Designing a nanobody against a Streptomyces DNA-binding protein

The target, a DNA-binding protein from Streptomyces: MTLSTTTSAPITPLKPTHQRVAQHFVDGLTTQEITTRTGLSPHTVRQYVRDIRVSVHCPPRCKPHVLVHRLVVTEQVAPPKTDRATPELNAEKRLLLKAVAELSSPRDIALAAKIAPADLRSALDELLDETGAADVTQLVVLAHAWHLLGTKPTGTVESGAAK

The starting nanobody: QVQLVESGGGLVQVGGSLRLSCVVSGSIEFILRMGWYRQAPGKRREMVADIGFGGRTKYAGSVKGRFTISRDNAKKTSYLQMNNVKPEDTGVYYCRLNSLDDYWGQGTQVTVSS

Co-folded model of the target and the binder:
Amino acid sequence: MTLSTTTSAPITPLKPTHQRVAQHFVDGLTTQEITTRTGLSPHTVRQYVRDIRVSVHCPPRCKPHVLVHRLVVTEQVAPPKTDRATPELNAEKRLLLKAVAELSSPRDIALAAKIAPADLRSALDELLDETGAADVTQLVVLAHAWHLLGTKPTGTVESGAAK
Amino acid sequence: QVQLVESGGGLVQVGGSLRLSCVVSGSIEFILRMGWYRQAPGKRREMVADIGFGGRTKYAGSVKGRFTISRDNAKKTSYLQMNNVKPEDTGVYYCRLNSLDDYWGQGTQVTVSS
């Protein structure tokens, strides 16, 4: 089964120290840059990232591009902003973008995006080139800044009326 | 475990040439982009060159026309040919590999002397 079932469980807000690390992570800082900015050891930064994954209900060992997506949709970081112009993406590229934001493995991404596995690298490379993103993690952050991943957190108590 | 090993750094005279190599070792299923970054003392790490799976390249303005990035997908290797080097090219050069994760090498020193 390739479908992921997402529960609408409540998210515990990150502690201030974890939130600082999460914000730097979303801003594209490397572990080394984060240690310099925060004074934390590299070991502590890595431990905080593991704790953050748990707090936002990211799958174990989820890739950075999925983690930044979770951080934004659960509102644990400031909403991303950019001065870059919003790209014009067709439906196929928007589907690929959503798959990259939500899934960690190339196989799962290709399936969800309805792209042959052999074509995934070319499709992702083209998407990075069109958007100007340096990597898939920055791509997801920029996509949020452009409102191309307009997913709100599910499970708000006020919107939990019968479905 | 994935490791990126840079080689080819060293001392080079102004106007000279140097070729850096980055070899990817370990088990990695998906390589999307390969790149080179550099960091001078007291400065932020900056992109120098980047090359995609399809061969499309990007260069920092300061190196365009002087540096050339290439990749050998069969050998999991990227190359940075540095021609007509200038003193401002001095720094530690890091290999970067973008898969769906992000990987960095340990760096190799390039020092341009007159």
């Amino acid at each position: 089964m390739t479908l992921s079932t997402t529960t609408s469980a409540p998210i515990t807000p990150l502690k201030p120290t974890h939130q600082r690390v999460a914000q730097h992570f979303v801003d594209g800082l490397t572990t080394q840059e984060i240690t310099t900015r925060t004074g934390l050891s590299p070991h502590t930064v890595r431990q905080y990232v593991r704790d953050i994954r748990v707090s936002v209900h990211c799958p174990p060992r989820c890739k950075p591009h999925v983690l930044v997506h979770r951080l934004v949709v659960t509102e644990q970081v400031a909403p991303p902003k950019t001065d870059r112009a919003t790209p014009e993406l067709n439906a196929e590229k928007r589907l690929l973008l959503k798959a990259v934001a939500e899934l960690s493995s190339p196989r799962d991404i290709a399936l969800a995006a309805k792209i042959a596995p052999a074509d995934l690298r070319s499709a992702l490379d083209e998407l990075l080139d069109e958007t100007g993103a340096a990597d898939v993690t920055q791509l997801v952050v920029l996509a949020h800044a452009w409102h191309l991943l307009g997913t709100k957190p599910t499970g708000t108590v006020e919107s939990g009326a019968a479905k | 475990q994935v490791q990126l090993v840079e080689s080819g750094g060293g001392l080079v005279q102004v106007g000279g040439s140097l070729r850096l190599s980055c070899v990817v070792s370990g088990s990695i299923e998906f390589i999307l982009r390969m790149g080179w970054y550099r960091q001078a003392p007291g400065k932020r790490r900056e992109m120098v060159a980047d090359i995609g799976f399809g061969g499309r390249t990007k260069y920092a303005g300061s190196v365009k026309g002087r540096f050339t990035i290439s990749r050998d997908n069969a050998k999991k290797t990227s190359y940075l040919q540095m021609n007509n080097v200038k003193p401002e090219d001095t720094g530690v050069y890091y290999c970067r590999l973008n898969s769906l994760d992000d990987y960095w090498g340990q760096g190799t020193q390039v020092t341009v002397s007159s």

Residues are numbered sequentially along each chain, not by an antibody scheme. Every structure and outcome here is a computed prediction, not a laboratory measurement.

The site is mostly helical. The target offers hydrophobic side chains at Pro106, Ile109, Leu120, Leu124, Leu128 and Val136, negative charges at Asp125, Asp129 and Asp135, and positive charges at Lys63 and Arg121. The nanobody meets them with its three binding loops, CDR1, CDR2 and CDR3. Each trial alters the working design, the best so far, which is initially the starting sequence.

Trial 1 changes leucine 32 to serine in CDR1 and phenylalanine 53 to glutamate in CDR2. The variant is predicted to bind far less tightly than the working design. Originally Leu32 rests against the target's Arg121, Leu124, Asp125 and Leu128, and Phe53 against Arg121. The variant cannot be placed reliably. Lost hydrophobic packing is a plausible cause, but this trial cannot separate the substitutions.

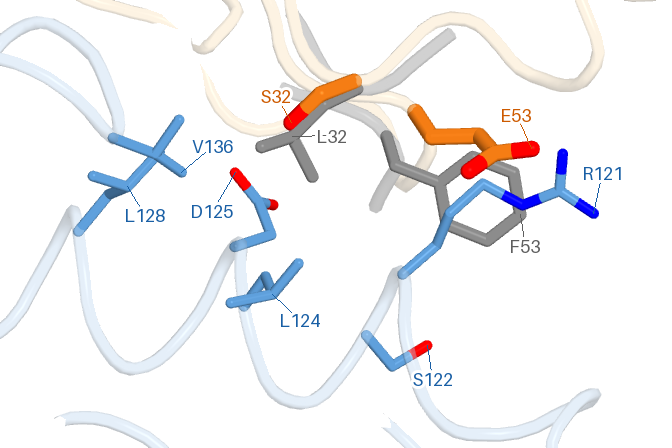
Leucine 32 to serine and phenylalanine 53 to glutamate, overlaid on the earlier pose near target Arg121 and Leu124, with old side chains gray, new ones orange and target residues blue. These views use one predicted model apiece and draw its polar contacts as dashes; the description keeps to bonds found in a majority of the models.

Trial 2 changes phenylalanine 53 to arginine and, in CDR3, aspartate 101 to histidine. Predicted binding goes down sharply, and no dependable pose emerges. Histidine gives up the salt bridge from Asp101 to the target's Lys63, while arginine would bring positive charge beside the target's Arg121. Either could be responsible.

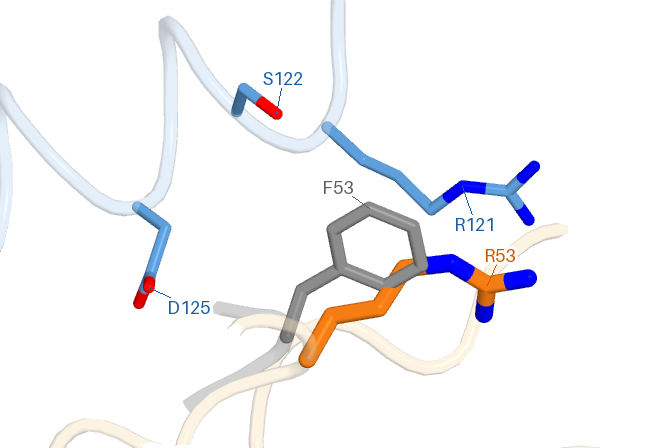
Phenylalanine 53 to arginine, overlaid on the earlier pose near target Arg121 and Asp125.

For trial 3, consider phenylalanine 53 to glutamate with aspartate 102 to threonine in CDR3. The pair helps predicted binding and enters the working design. Glu53 keeps a backbone hydrogen bond to the target's Asp125, despite their like charges, and adds a salt bridge to its Arg121. Thr102 replaces a repulsion from the target's Asp135 with a hydrogen bond. The binder's Arg33, Arg96 and Asn98 also gain hydrogen bonds to the target backbone. Neither substitution earns sole credit, but serine now looks the likelier problem in trial 1.

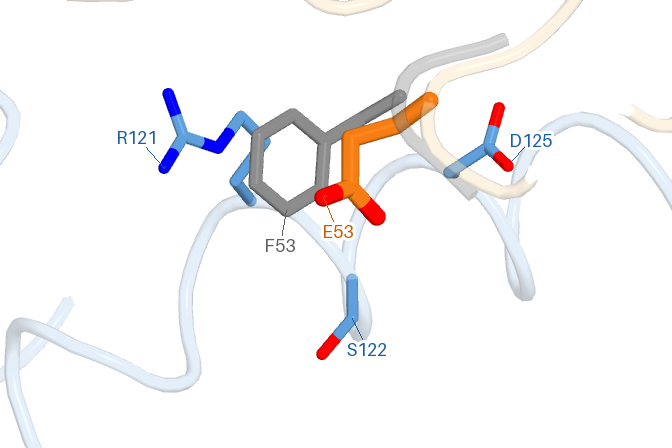
Phenylalanine 53 to glutamate, with target Arg121 and Asp125.

Trial 4 changes leucine 32 to asparagine and arginine 33 to serine, both in CDR1. This variant is expected to bind much more weakly. Leu32 had covered the target's Arg121 and Leu124, and Arg33 had formed salt bridges with its Asp125 and Asp129. Short, neutral, polar side chains probably fill neither role, though there is no trustworthy pose to inspect.

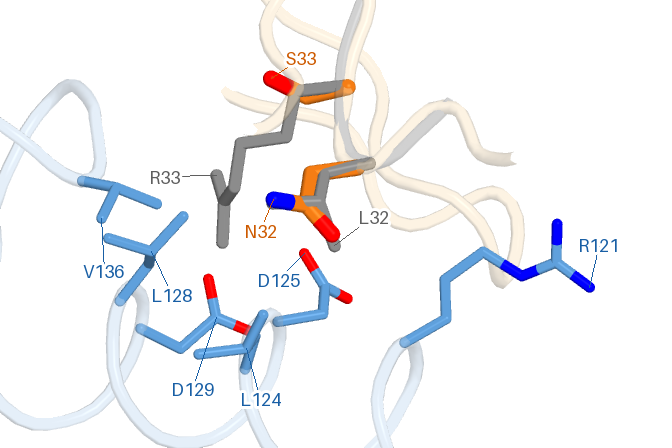
Leucine 32 to asparagine and arginine 33 to serine, overlaid on the earlier pose near target Leu124, Asp125 and Asp129.

Trial 5 changes phenylalanine 30 to valine in CDR1. Modelled binding falls steeply. The ring spans the target's Pro106, Leu120, Arg121 and Leu124, whereas valine reaches only Arg121, and the binder's Trp104 also loses contact with the target's Thr30. Valine seems too small for this hydrophobic patch.

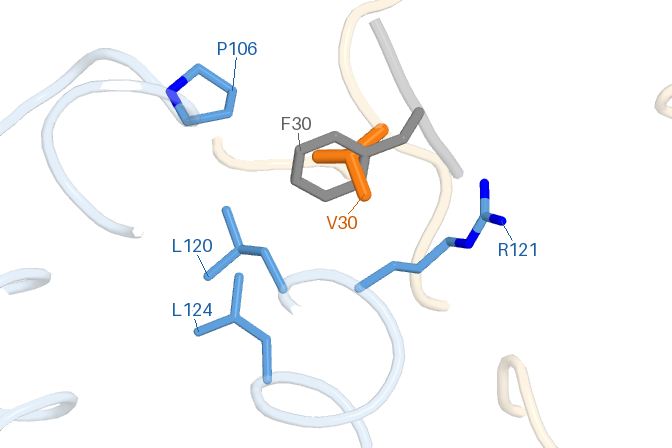
Phenylalanine 30 to valine, with target Pro106, Leu120, Arg121 and Leu124.

For trial 6, take leucine 32 to glutamine with serine 99 to glutamine in CDR3. Together they badly hurt predicted binding and leave the pose uncertain. Ser99 only grazes the target's Val136, so suspicion falls on the polar amide replacing leucine beside the target's Leu124, although added bulk at 99 may also matter.

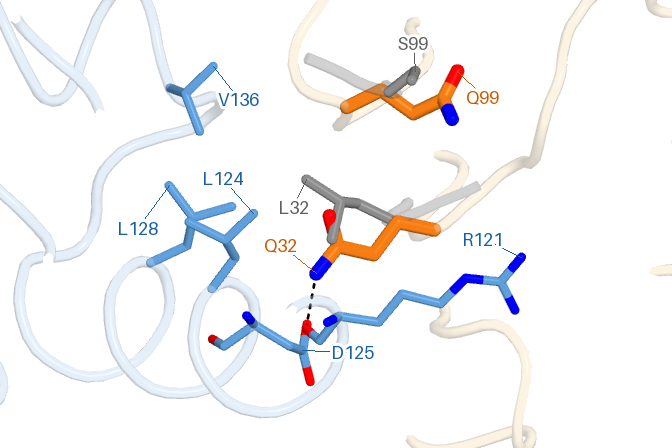
Leucine 32 and serine 99 to glutamine, with target Leu124, Leu128 and Val136.

Trial 7 changes leucine 32 to tyrosine and aspartate 101 to glutamate. The variant is predicted to bind less tightly. Tyr32 keeps leucine's contacts and adds the target's Leu128 and Val136, while Glu101 touches its Pro64 as well as Lys63. Elsewhere the binder's Leu100 gains a contact, but its Asn98 and Trp104 lose packing. The larger side chains may shift their neighbors, so touching more of the target need not mean fitting it better.

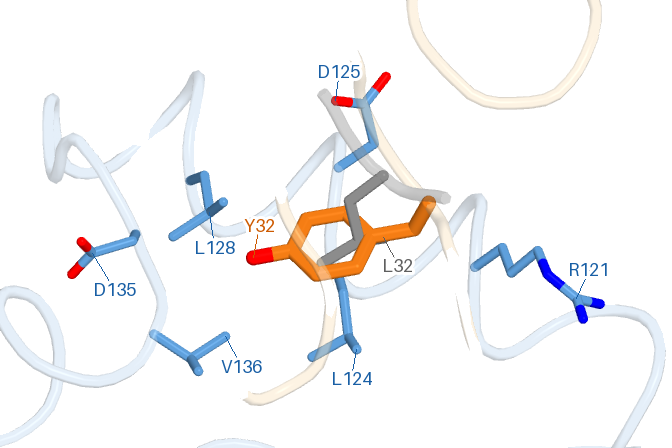
Leucine 32 to tyrosine, with target Arg121, Leu124, Leu128 and Val136.

Trial 8 changes leucine 32 to arginine and, in CDR3, asparagine 98 to lysine. Computed binding drops a long way, with no credible pose. Arginine would put positive charge next to the target's Arg121 and Leu124, and lysine may forfeit the hydrogen bond from Asn98 to the backbone of the target's Ala134.

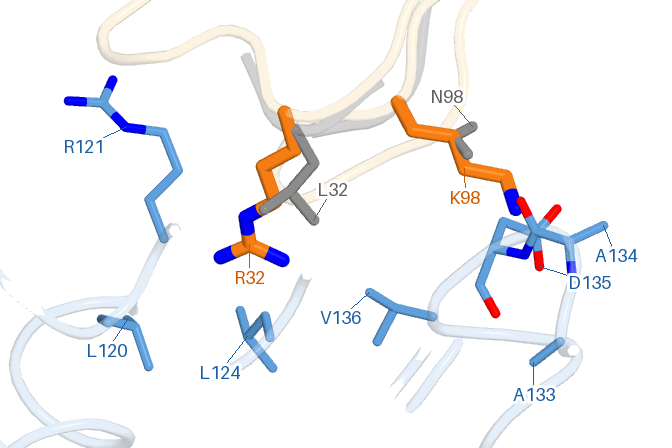
Leucine 32 to arginine and asparagine 98 to lysine, overlaid on the earlier pose near target Arg121, Leu124 and Ala134.

For trial 9, consider leucine 100 to histidine in CDR3. It severely hurts predicted binding. Leu100 nestles among the target's Lys63, Pro106, Ile109 and Val136, while the histidine variant finds no convincing placement. This largely nonpolar surface apparently suits leucine better than a flat, polar ring.

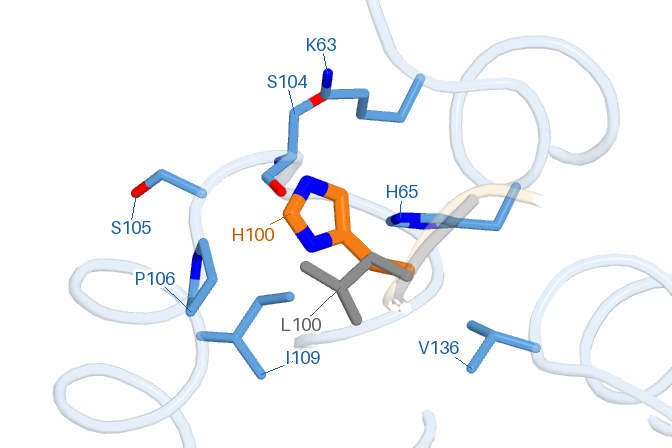
Leucine 100 to histidine, with target Lys63, Pro106, Ile109 and Val136.

Trial 10 changes isoleucine 31 to valine in CDR1 and asparagine 98 to leucine. The variant is expected to bind more tightly and becomes the working design. Residue 31 only brushes the target's Arg121, before and after. Leu98 still lies against the target's Asp135 but loses the hydrogen bond to its Ala134, and the binder's Thr102 hydrogen bond and Trp104 contact also disappear. These contacts do not explain the gain.

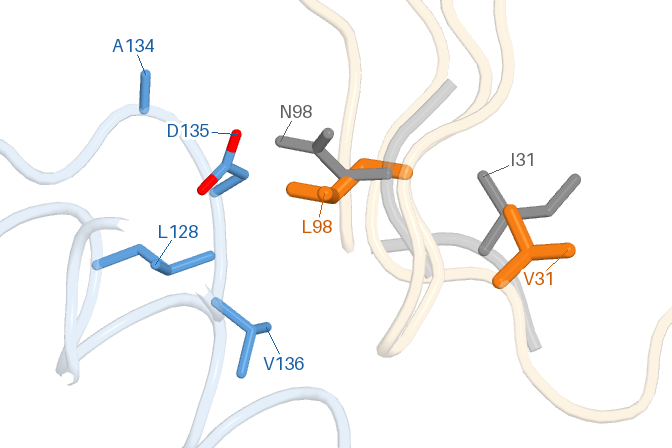
Isoleucine 31 to valine and asparagine 98 to leucine, with target Leu128, Ala134 and Asp135.

Trial 11 changes leucine 98 to phenylalanine and leucine 100 to valine. Predicted binding goes down greatly, and the pose becomes unreliable. Both replacements are hydrophobic, which points to shape: the ring may crowd the target's Asp135, or valine may fall short of its Pro106 and Ile109.

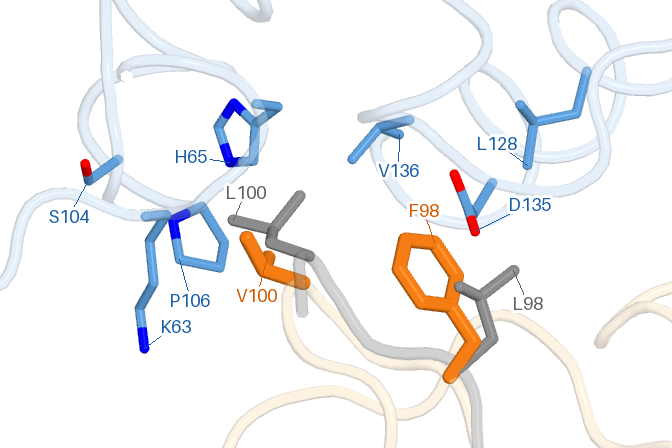
Leucine 98 to phenylalanine and leucine 100 to valine, with target Pro106, Asp135 and Val136.

For trial 12, take phenylalanine 30 to leucine. It leaves predicted binding about the same, and the working design keeps Phe30. Like valine, leucine retains only the target's Arg121 among the ring's partners, so the contacts do not explain why it fares so differently. Its greater length may fill the space better.

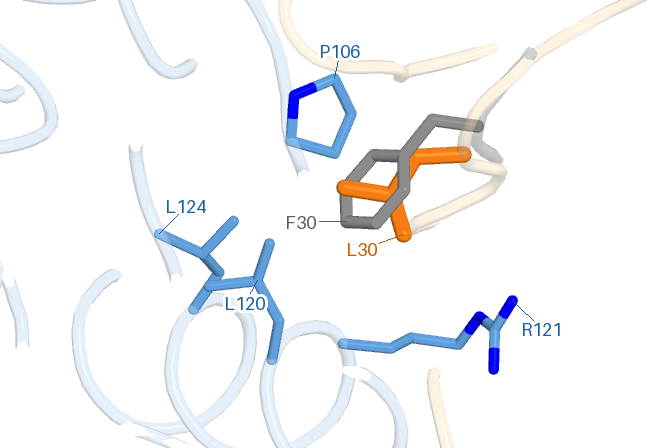
Phenylalanine 30 to leucine, with target Pro106, Leu120, Arg121 and Leu124.

Trial 13 changes glycine 52 to arginine in CDR2. The variant is predicted to bind more tightly, and the substitution is carried forward. Glycine, lacking a side chain, scarcely reaches the target's Asp125. Arginine lies against that residue and forms salt bridges with both it and the target's Asp129. Matching this acidic stretch of helix with a long, positive side chain probably accounts for the gain.

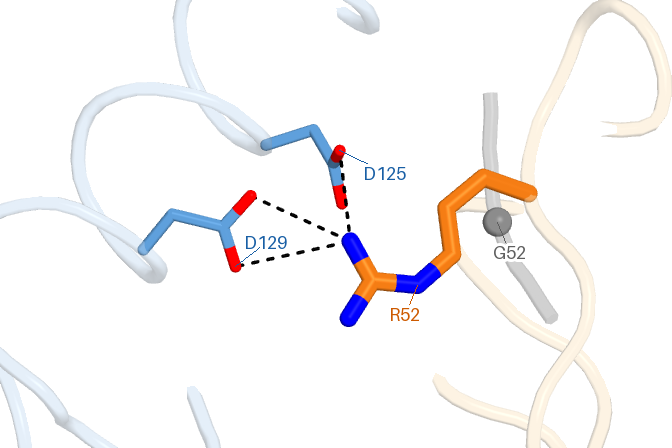
Glycine 52 to arginine, with target Asp125 and Asp129.

Trial 14 changes leucine 32 to phenylalanine and, in CDR2, arginine 56 to lysine. Modelled binding goes down. Phe32 keeps leucine's contacts and adds the target's Asp125, but the binder's Arg33 loses its hydrogen bond to that residue's backbone. Arg56 had paired with the target's Asp125 and Asp129, whereas Lys56 makes no lasting contact. Arginine's broad, forked tip may matter beyond its charge, though the ring could share the blame.

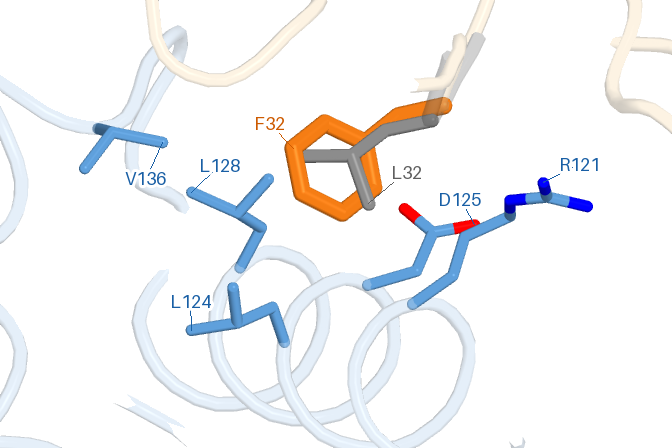
Leucine 32 to phenylalanine, with target Arg121, Leu124 and Asp125.

For trial 15, consider leucine 98 to arginine with serine 99 to valine. The pair greatly hurts predicted binding and yields no reliable pose. Leu98 had rested on the target's Asp135, but a nearby acid does not guarantee room for arginine. Branched valine might also disturb the loop near the target's Val136.

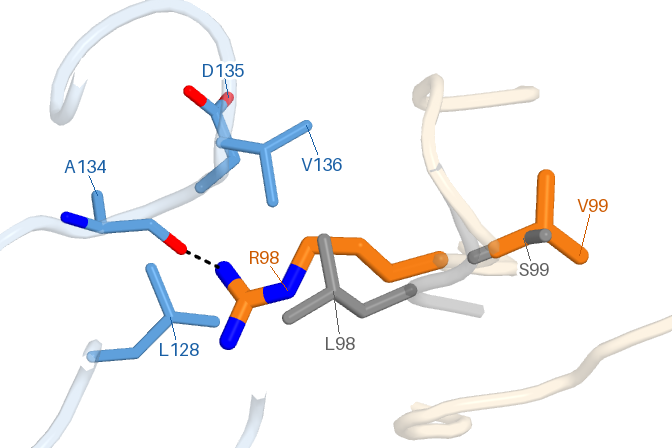
Leucine 98 to arginine and serine 99 to valine, with target Leu128, Asp135 and Val136.

The best design comes from trial 13 and carries Val31, Arg52, Glu53, Leu98 and Thr102. It is predicted to bind far better than the start, with a confidently modelled interface.

Its sequence: QVQLVESGGGLVQVGGSLRLSCVVSGSIEFVLRMGWYRQAPGKRREMVADIREGGRTKYAGSVKGRFTISRDNAKKTSYLQMNNVKPEDTGVYYCRLLSLDTYWGQGTQVTVSS

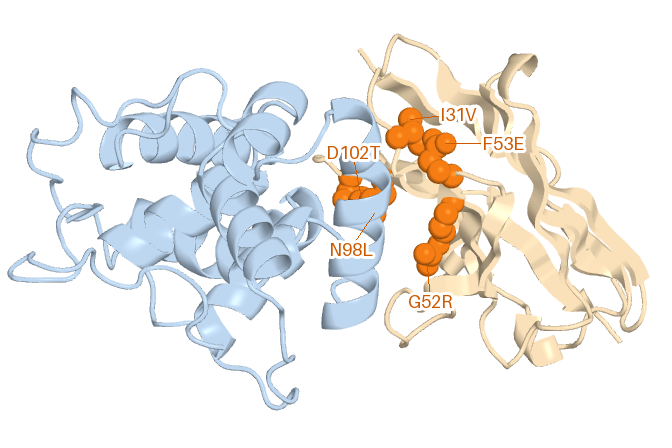
The final complex, with the target pale blue, the binder pale orange and side chains that differ from the start as orange spheres.

The predictions favor a binder with well-sized hydrophobic side chains: phenylalanine or leucine at 30, leucine at 32 against the target's Arg121 and Leu124, and leucine at 100 against its Pro106, Ile109 and Val136. Around these they favor complementary charge, with arginines at 33, 52 and 56 facing the target's Asp125 and Asp129, glutamate at 53 facing its Arg121, and aspartate at 101 facing its Lys63. Near the target's Asp135, uncharged leucine at 98 and threonine at 102 do well, though neither is tested alone.

The predictions argue most directly against valine at 30 and histidine at 100. With less certainty, because the substitutions come in pairs, they also discourage polar, charged or aromatic residues at 32, positive or aromatic residues at 98, and giving up the arginines at 33 and 56.